# Comparing minibinder variants against Leptospira Prp

The starting design was a three-helix minibinder of 69 residues, set against a mostly helical face of the ribosomal processing cysteine protease Prp from Leptospira.

Target sequence: MIYSKIFKDLGGKIAGIQLEGHSPRDHGLSGENLLCAGVSTLVQSAHSYLASQDSLESEAKRDGYLEFFVKSNQREALQSLLSMVEFGLKSLAHSHSEAISIRDEILKG

Starting binder sequence: SKEEEKAMKDGKELAEKIFKKLKAMEKMSEEEAEKVDKEIEKDLKEFAKKNEKALIYFLPFFIQYLANA

Backbone model:
Amino acid sequence: MIYSKIFKDLGGKIAGIQLEGHSPRDHGLSGENLLCAGVSTLVQSAHSYLASQDSLESEAKRDGYLEFFVKSNQREALQSLLSMVEFGLKSLAHSHSEAISIRDEILKG
Amino acid sequence: SKEEEKAMKDGKELAEKIFKKLKAMEKMSEEEAEKVDKEIEKDLKEFAKKNEKALIYFLPFFIQYLANA
Repeated sequence: MIYSKIFKDLGGKIAGIQLEGHSPRDHGLSGENLLCAGVSTLVQSAHSYLASQDSLESEAKRDGYLEFFVKSNQREALQSLLSMVEFGLKSLAHSHSEAISIRDEILKG
Repeated sequence: SKEEEKAMKDGKELAEKIFKKLKAMEKMSEEEAEKVDKEIEKDLKEFAKKNEKALIYFLPFFIQYLANA
């Protein structure tokens, strides 16, 4: 089971993304391995871009776990990228509801 | 615009390249799959430096490949 949180501020802007359970070591059926790797790549692409722009406020990364937050003063400018990632995750969760769980979480500051 | 057309073409090419690598990993040993994961990470980092707008186009193509798998 892959779990994801989309962190949002009080204005509804995406502030961060958490992904858990996307490790290849969380083996199941062979189709789940492709889904896990694909979800990981989707979120990692956003992380790589944000790192290249020095836009990361914080991050935690370990096997099967990735969490990052965007600098608050750059958050508004990055909503196009962040909302596309959200769309991708929610679309995959919709088509694979037994394998992916995603929810919004309000950032408490 | 021609800038957007190039970004879309570059994003689509990357999405196809990475998806093919992911698909191939299903038949690899764990050791080979780790090498491919490192290649994917490198490809993403290089792409993010060169084509910031193209990454926005990469995402929908990549999502579509995953949805059809």

Helix 3 of the binder supplied most of the interface, laying hydrophobic side chains across the target helices that carry G38 to Y49 and M84 to L92. Helix 1 covered target L34 and A37, while helix 2 rested on target Q44, S45, S48 and Y49 and formed a salt bridge from its E41 to target K61.

All structures and outcomes here were computed, not measured. Each variant was built on the best design so far, called the incumbent, and compared with it.

## 1. A48S/L66K

Binder A48, in helix 2, lay against target S48 and Y49, and binder L66, in helix 3, against target G38 and L92. In predicted binding, the advantage went to the incumbent by a wide margin. The variant could not be placed reliably on the target. Burying a lysine charge in a nonpolar spot was a plausible cause, though the serine may have contributed.

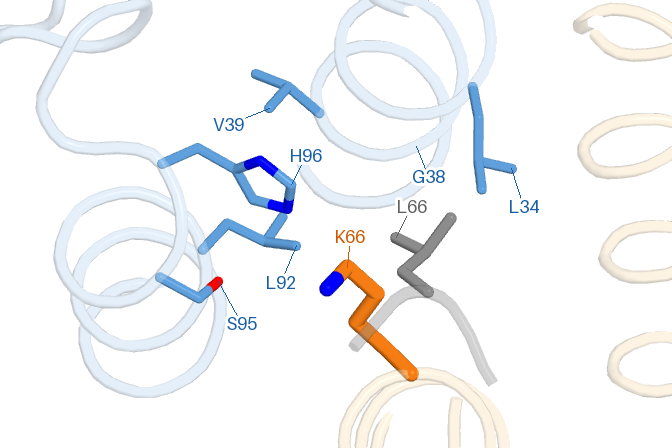
Binder L66K, with the old side chain in gray and the new in orange, near target G38, V39 and L92 in blue. Here and below, any dashes link polar atoms that lie close in one sampled model; only those that persist from model to model count as bonds in the text.

## 2. L22R

Binder L22, in helix 1, touched target L34 and A37. With arginine there, predicted engagement of the target waned sharply. No dependable pose emerged, perhaps because this hydrophobic patch could not accommodate a long, charged side chain.

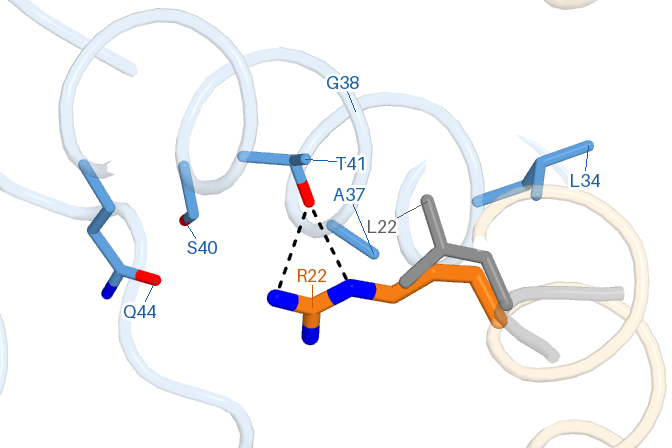
Binder L22R beside target L34, A37 and T41.

## 3. E26Q

Binder E26, in helix 1, only grazed target L34. The mutation made the design a better predicted binder than the incumbent, and it was carried forward. Q26 settled against target N33 and L34 and hydrogen-bonded to the backbone of the latter. An amide can donate a hydrogen bond where a carboxylate cannot, and costs less to withdraw from water, which probably helped.

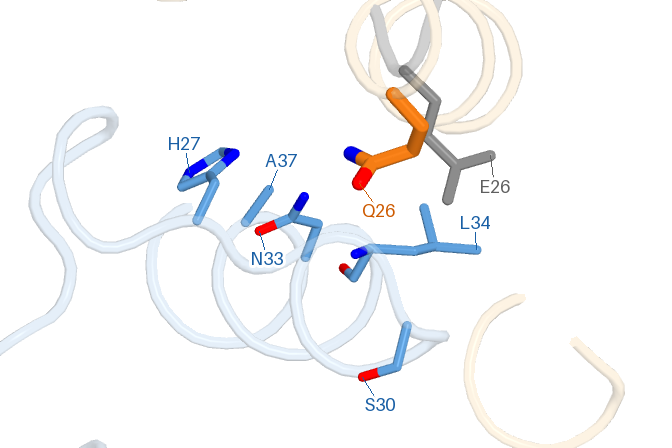
Binder E26Q beside target N33, L34 and A37.

## 4. F62V

Binder F62, in helix 3, covered target G38, T41 and L42. Predicted affinity fell steeply with valine, and the binder's position became uncertain. Glycine leaves a hollow on a helix surface, which the aromatic ring likely filled and the short valine could not.

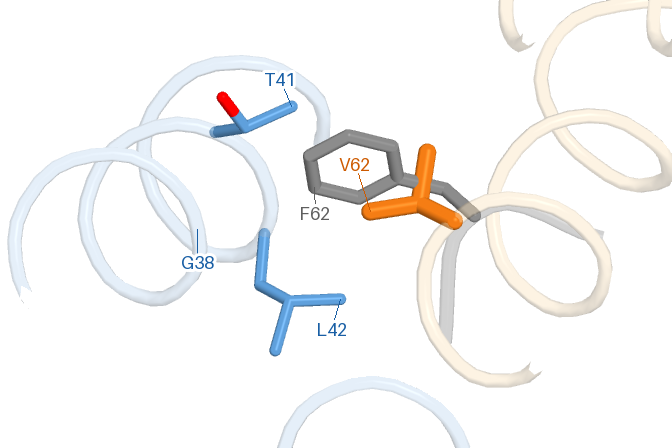
Binder F62V facing target G38, T41 and L42.

## 5. L22V

In the incumbent, binder L22 rested on target A37. Set against the valine variant, the incumbent was expected to remain the better binder. V22 touched target L34 and A37, but binder K23 lost target L34, and binder E34 came near the like-charged target D63. The shorter, β-branched residue may have shifted how the binder sat, and fresh contacts from binder M25 and A33 apparently did not compensate.

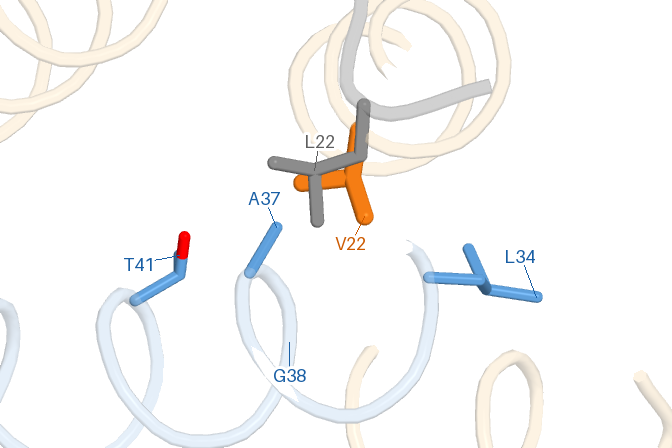
Binder L22V near target L34, A37, G38 and T41.

## 6. L22V/L44T

This variant changed both binder L22, on target A37, and binder L44, which reached from helix 2 to target Q44 and S45. The binding prediction favored the incumbent. V22 again met target L34 and A37, whereas T44 merely brushed target S45 and S48. Threonine seemed too short to replace the leucine's packing, but since L22V had lost on its own, the cost of L44T remained unclear.

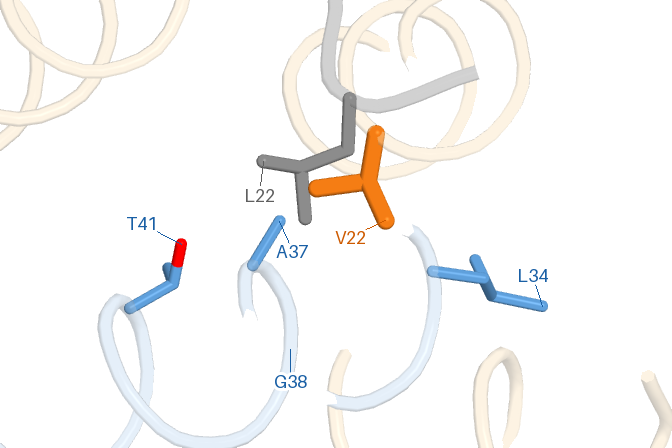
Binder L22V, one of the paired mutations, near target L34 and A37.

## 7. Q26K/F62L

Binder Q26 touched target N33 and L34, with a hydrogen bond to the L34 backbone, and binder F62 covered target G38, T41 and L42. Modelled engagement weakened in the double mutant. K26 kept only the packing against target L34, and L62 no longer reached target G38. Either loss could have explained the result.

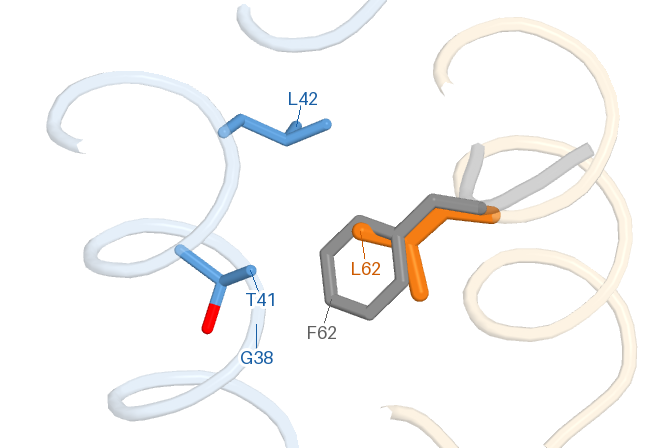
Binder F62L opposite target G38, T41 and L42.

## 8. Q26N

Binder Q26, lying on target N33 and L34, was shortened by one methylene. As a binder, the variant was predicted to be inferior to the incumbent. N26 still hydrogen-bonded to the backbone of target L34 but gave up the packing, and binder K23 also lost that leucine. The amide alone appeared insufficient without glutamine's reach.

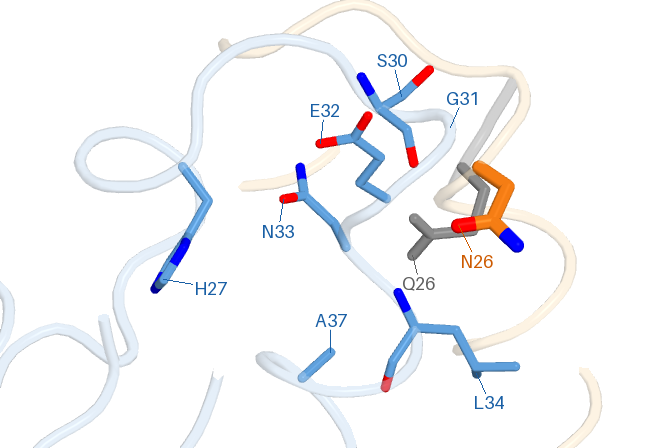
Binder Q26N alongside target S30, N33 and L34.

## 9. E52W

Binder E52, early in helix 3, made only glancing contact with target Y49 and Q53 in the incumbent. Computed affinity stayed about level with tryptophan, so the mutation was not kept. W52 did lie more fully against both residues, suggesting that extra packing at this edge of the interface was worth little.

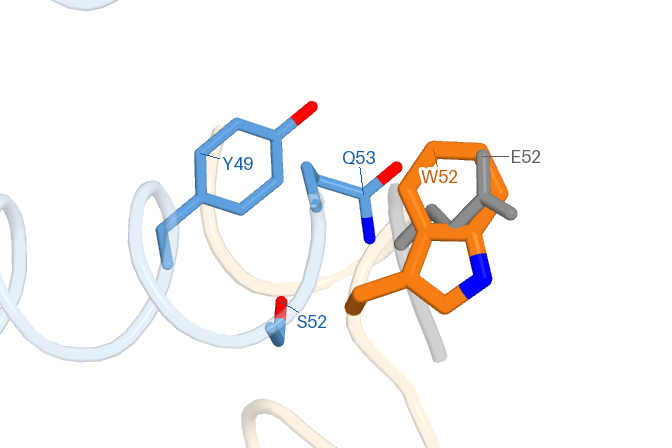
Binder E52W next to target Y49, S52 and Q53.

## 10. P60M

Binder P60 sat within helix 3, against target M84. With methionine in its place, the incumbent was far outperformed in predicted binding, and the variant took over. M60 itself scarcely reached target M84, but binder E52, I56 and L59 gained contacts with target L81, S80 and L42, respectively. Proline lacks the backbone NH needed for helical hydrogen bonding, so its removal probably let the whole helix seat better.

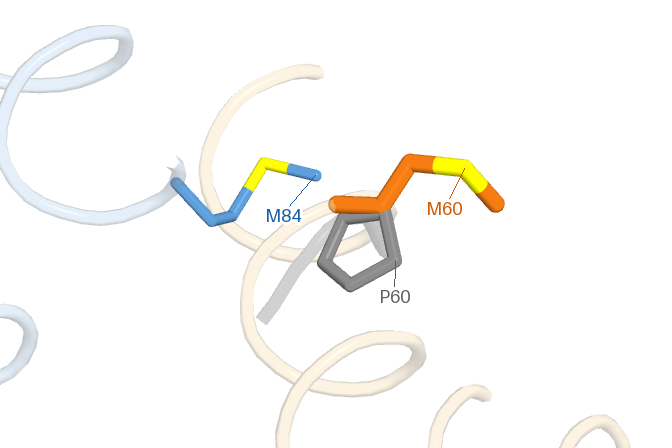
Binder P60M next to target M84.

## 11. L59Q/A67Q

In helix 3, binder L59 lay among target L42, M84 and V85, while binder A67 skimmed target L92. The predicted binding advantage went to the variant, and both mutations joined E26Q and P60M in the incumbent. Q59 retained target L42 and M84 and added a hydrogen bond to target S45, while Q67 lightly touched target S91 and L92. Binder I56 and M60 also closed onto target M84. Glutamine may have suited a greasy site bordered by a hydroxyl, but neither mutation was tested alone.

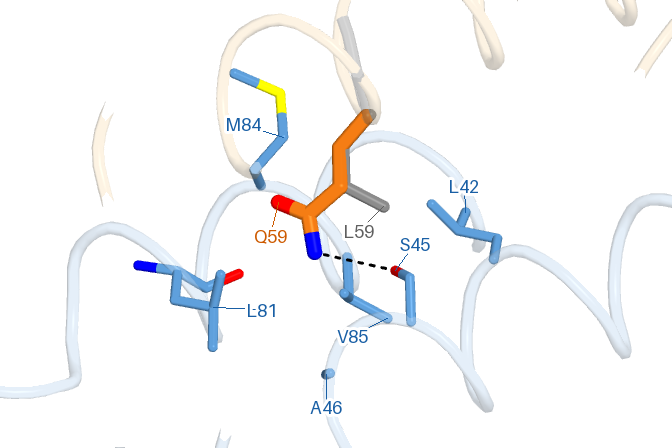
Binder L59Q among target L42, S45, M84 and V85.

## 12. Q59Y

Tyrosine replaced binder Q59, which touched target L42 and M84 and hydrogen-bonded to target S45. Predicted engagement dropped greatly. Y59 made extensive contacts, including hydrogen bonds to target S45 and the backbone of target L42 and A46. However, the salt bridge to target K61 disappeared, and binder L55 and I56 lost target S45 and M84, respectively. The rigid ring may have fitted only by displacing its neighbors.

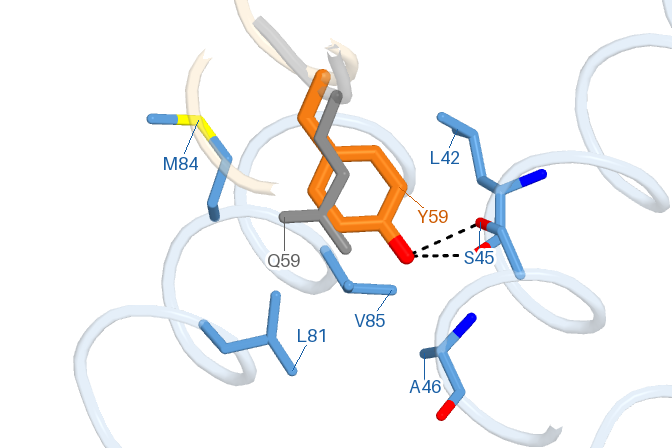
Binder Q59Y among target L42, S45, A46 and M84.

## 13. L44I/Q59M

Binder L44 leaned on target Q44 and S45, and binder Q59 engaged target L42, S45 and M84. The pair left predicted binding on par with the incumbent, which stayed. I44 kept only target S45. M59 traded the hydrogen bond for broader packing that took in target A46, L81 and V85, and the salt bridge to target K61 was lost. Gains and losses may have cancelled, and the hydrogen bond to target S45 appeared replaceable.

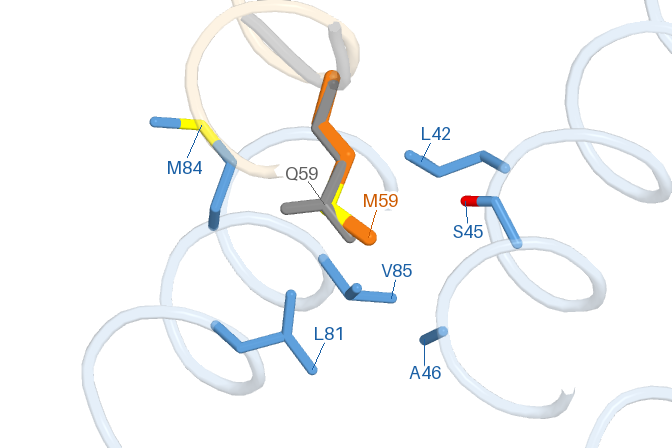
Binder Q59M surrounded by target L42, S45, L81 and V85.

## 14. L66Y

Binder L66 lay against target G38 and L92. With tyrosine, expected affinity fell far below the incumbent's. Y66 hydrogen-bonded to the backbone of target L34 and G38, but binder F19 lost target L34 and binder F62 lost target L42. As at position 59, a bulky ring seemed to gain its own contacts at the expense of established ones.

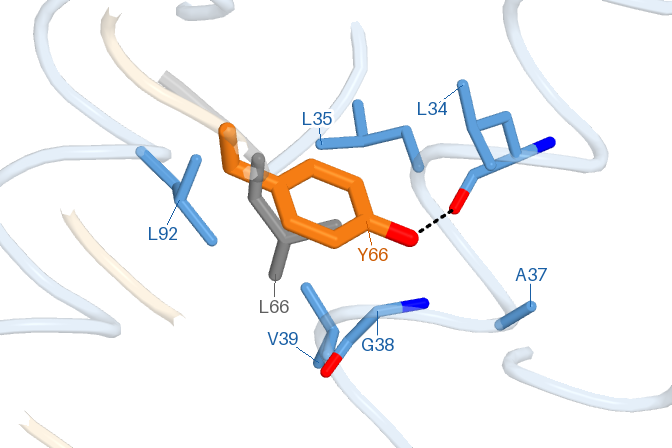
Binder L66Y close to target L34, G38 and L92.

## 15. E52Q

Binder E52, now resting on target Y49, was exchanged for its neutral amide. The incumbent was roughly matched in predicted binding and was retained. Q52 added packing against target L81 and a hydrogen bond to the backbone of target A77, while binder I56 lost target M84. The charge at this position apparently mattered little.

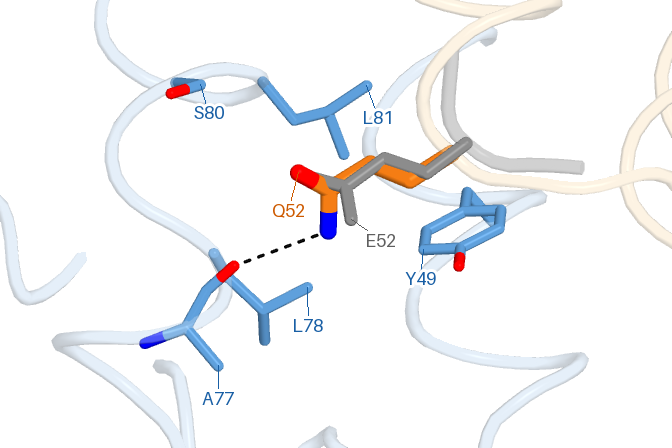
Binder E52Q close to target Y49, A77 and L81.

## 16. L66V

Binder L66, on target G38 and L92, was trimmed to valine. The predicted binding comparison was a tie, and leucine stayed. V66 held target L92 but not G38, suggesting that this site tolerated a smaller aliphatic residue much more readily than a large aromatic one.

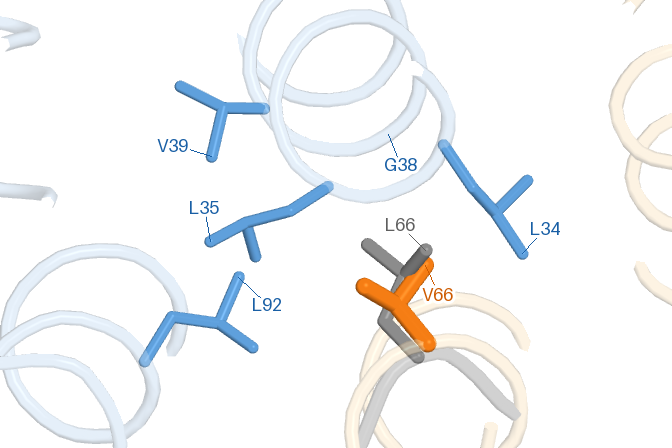
Binder L66V facing target G38, V39 and L92.

## 17. E52M/M60I

Binder E52 touched target Y49, and binder M60 touched target M84. Modelled engagement persisted essentially unchanged, so neither mutation was adopted. M52 spread across target Y49, L78 and L81, and I60 kept target M84. This fitted the idea that the earlier gain at position 60 came more from removing proline than from methionine itself.

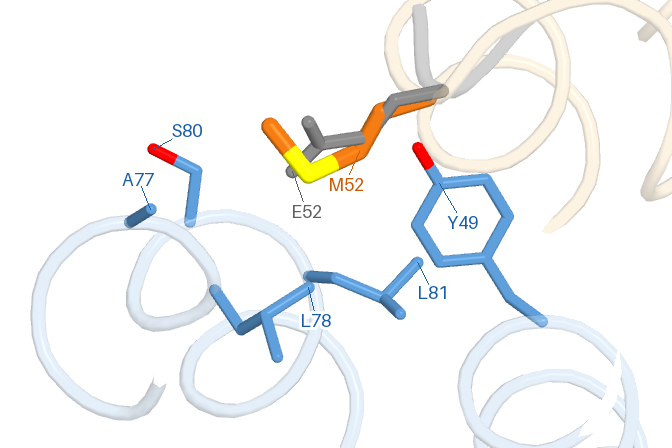
Binder E52M alongside target Y49, L78 and L81.

## The best design and what the target wants

The best design carried E26Q/L59Q/P60M/A67Q. It had a confidently modelled interface and was predicted to bind far better than the start.

Final binder sequence: SKEEEKAMKDGKELAEKIFKKLKAMQKMSEEEAEKVDKEIEKDLKEFAKKNEKALIYFQMFFIQYLQNA

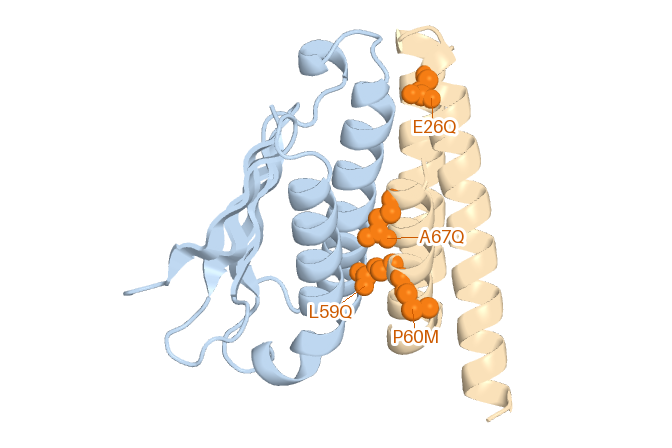
The whole final complex, with the target in pale blue, the binder in pale orange and the side chains that differ from the start as orange spheres.

The predictions favored a proline-free, largely hydrophobic helix 3 as the core of the interface. They preferred phenylalanine at binder position 62, over target G38, T41 and L42, and leucine or valine at 66, against target L92. Methionine served at 60, as did isoleucine in a double mutant. Position 59 suited a flexible, medium-sized side chain, either glutamine bonding to target S45 or methionine packing nearby, though each was tested only with a second mutation. Binder L55, I56, F58 and I63 completed this face but were never varied, while position 52 accepted very different residues without benefit.

On helix 1, the predictions favored leucine at 22 and glutamine at 26, around target A37 and L34. The final model kept Q26 against target L34 without the earlier hydrogen bond, so reach and neutrality may have mattered more than that bond. Helix 2 contributed packing from L44 and A48, plus salt bridges from its E30 and E41 to target R25 and K61, whose value was not tested directly.

The changes to avoid in the binder, according to the predictions, were arginine or valine at 22, asparagine at 26, a small residue at 62, tyrosine at 59 or 66, and probably a charge at 66. Extra contacts at a mutated position were a poor guide unless the rest of the interface stayed seated.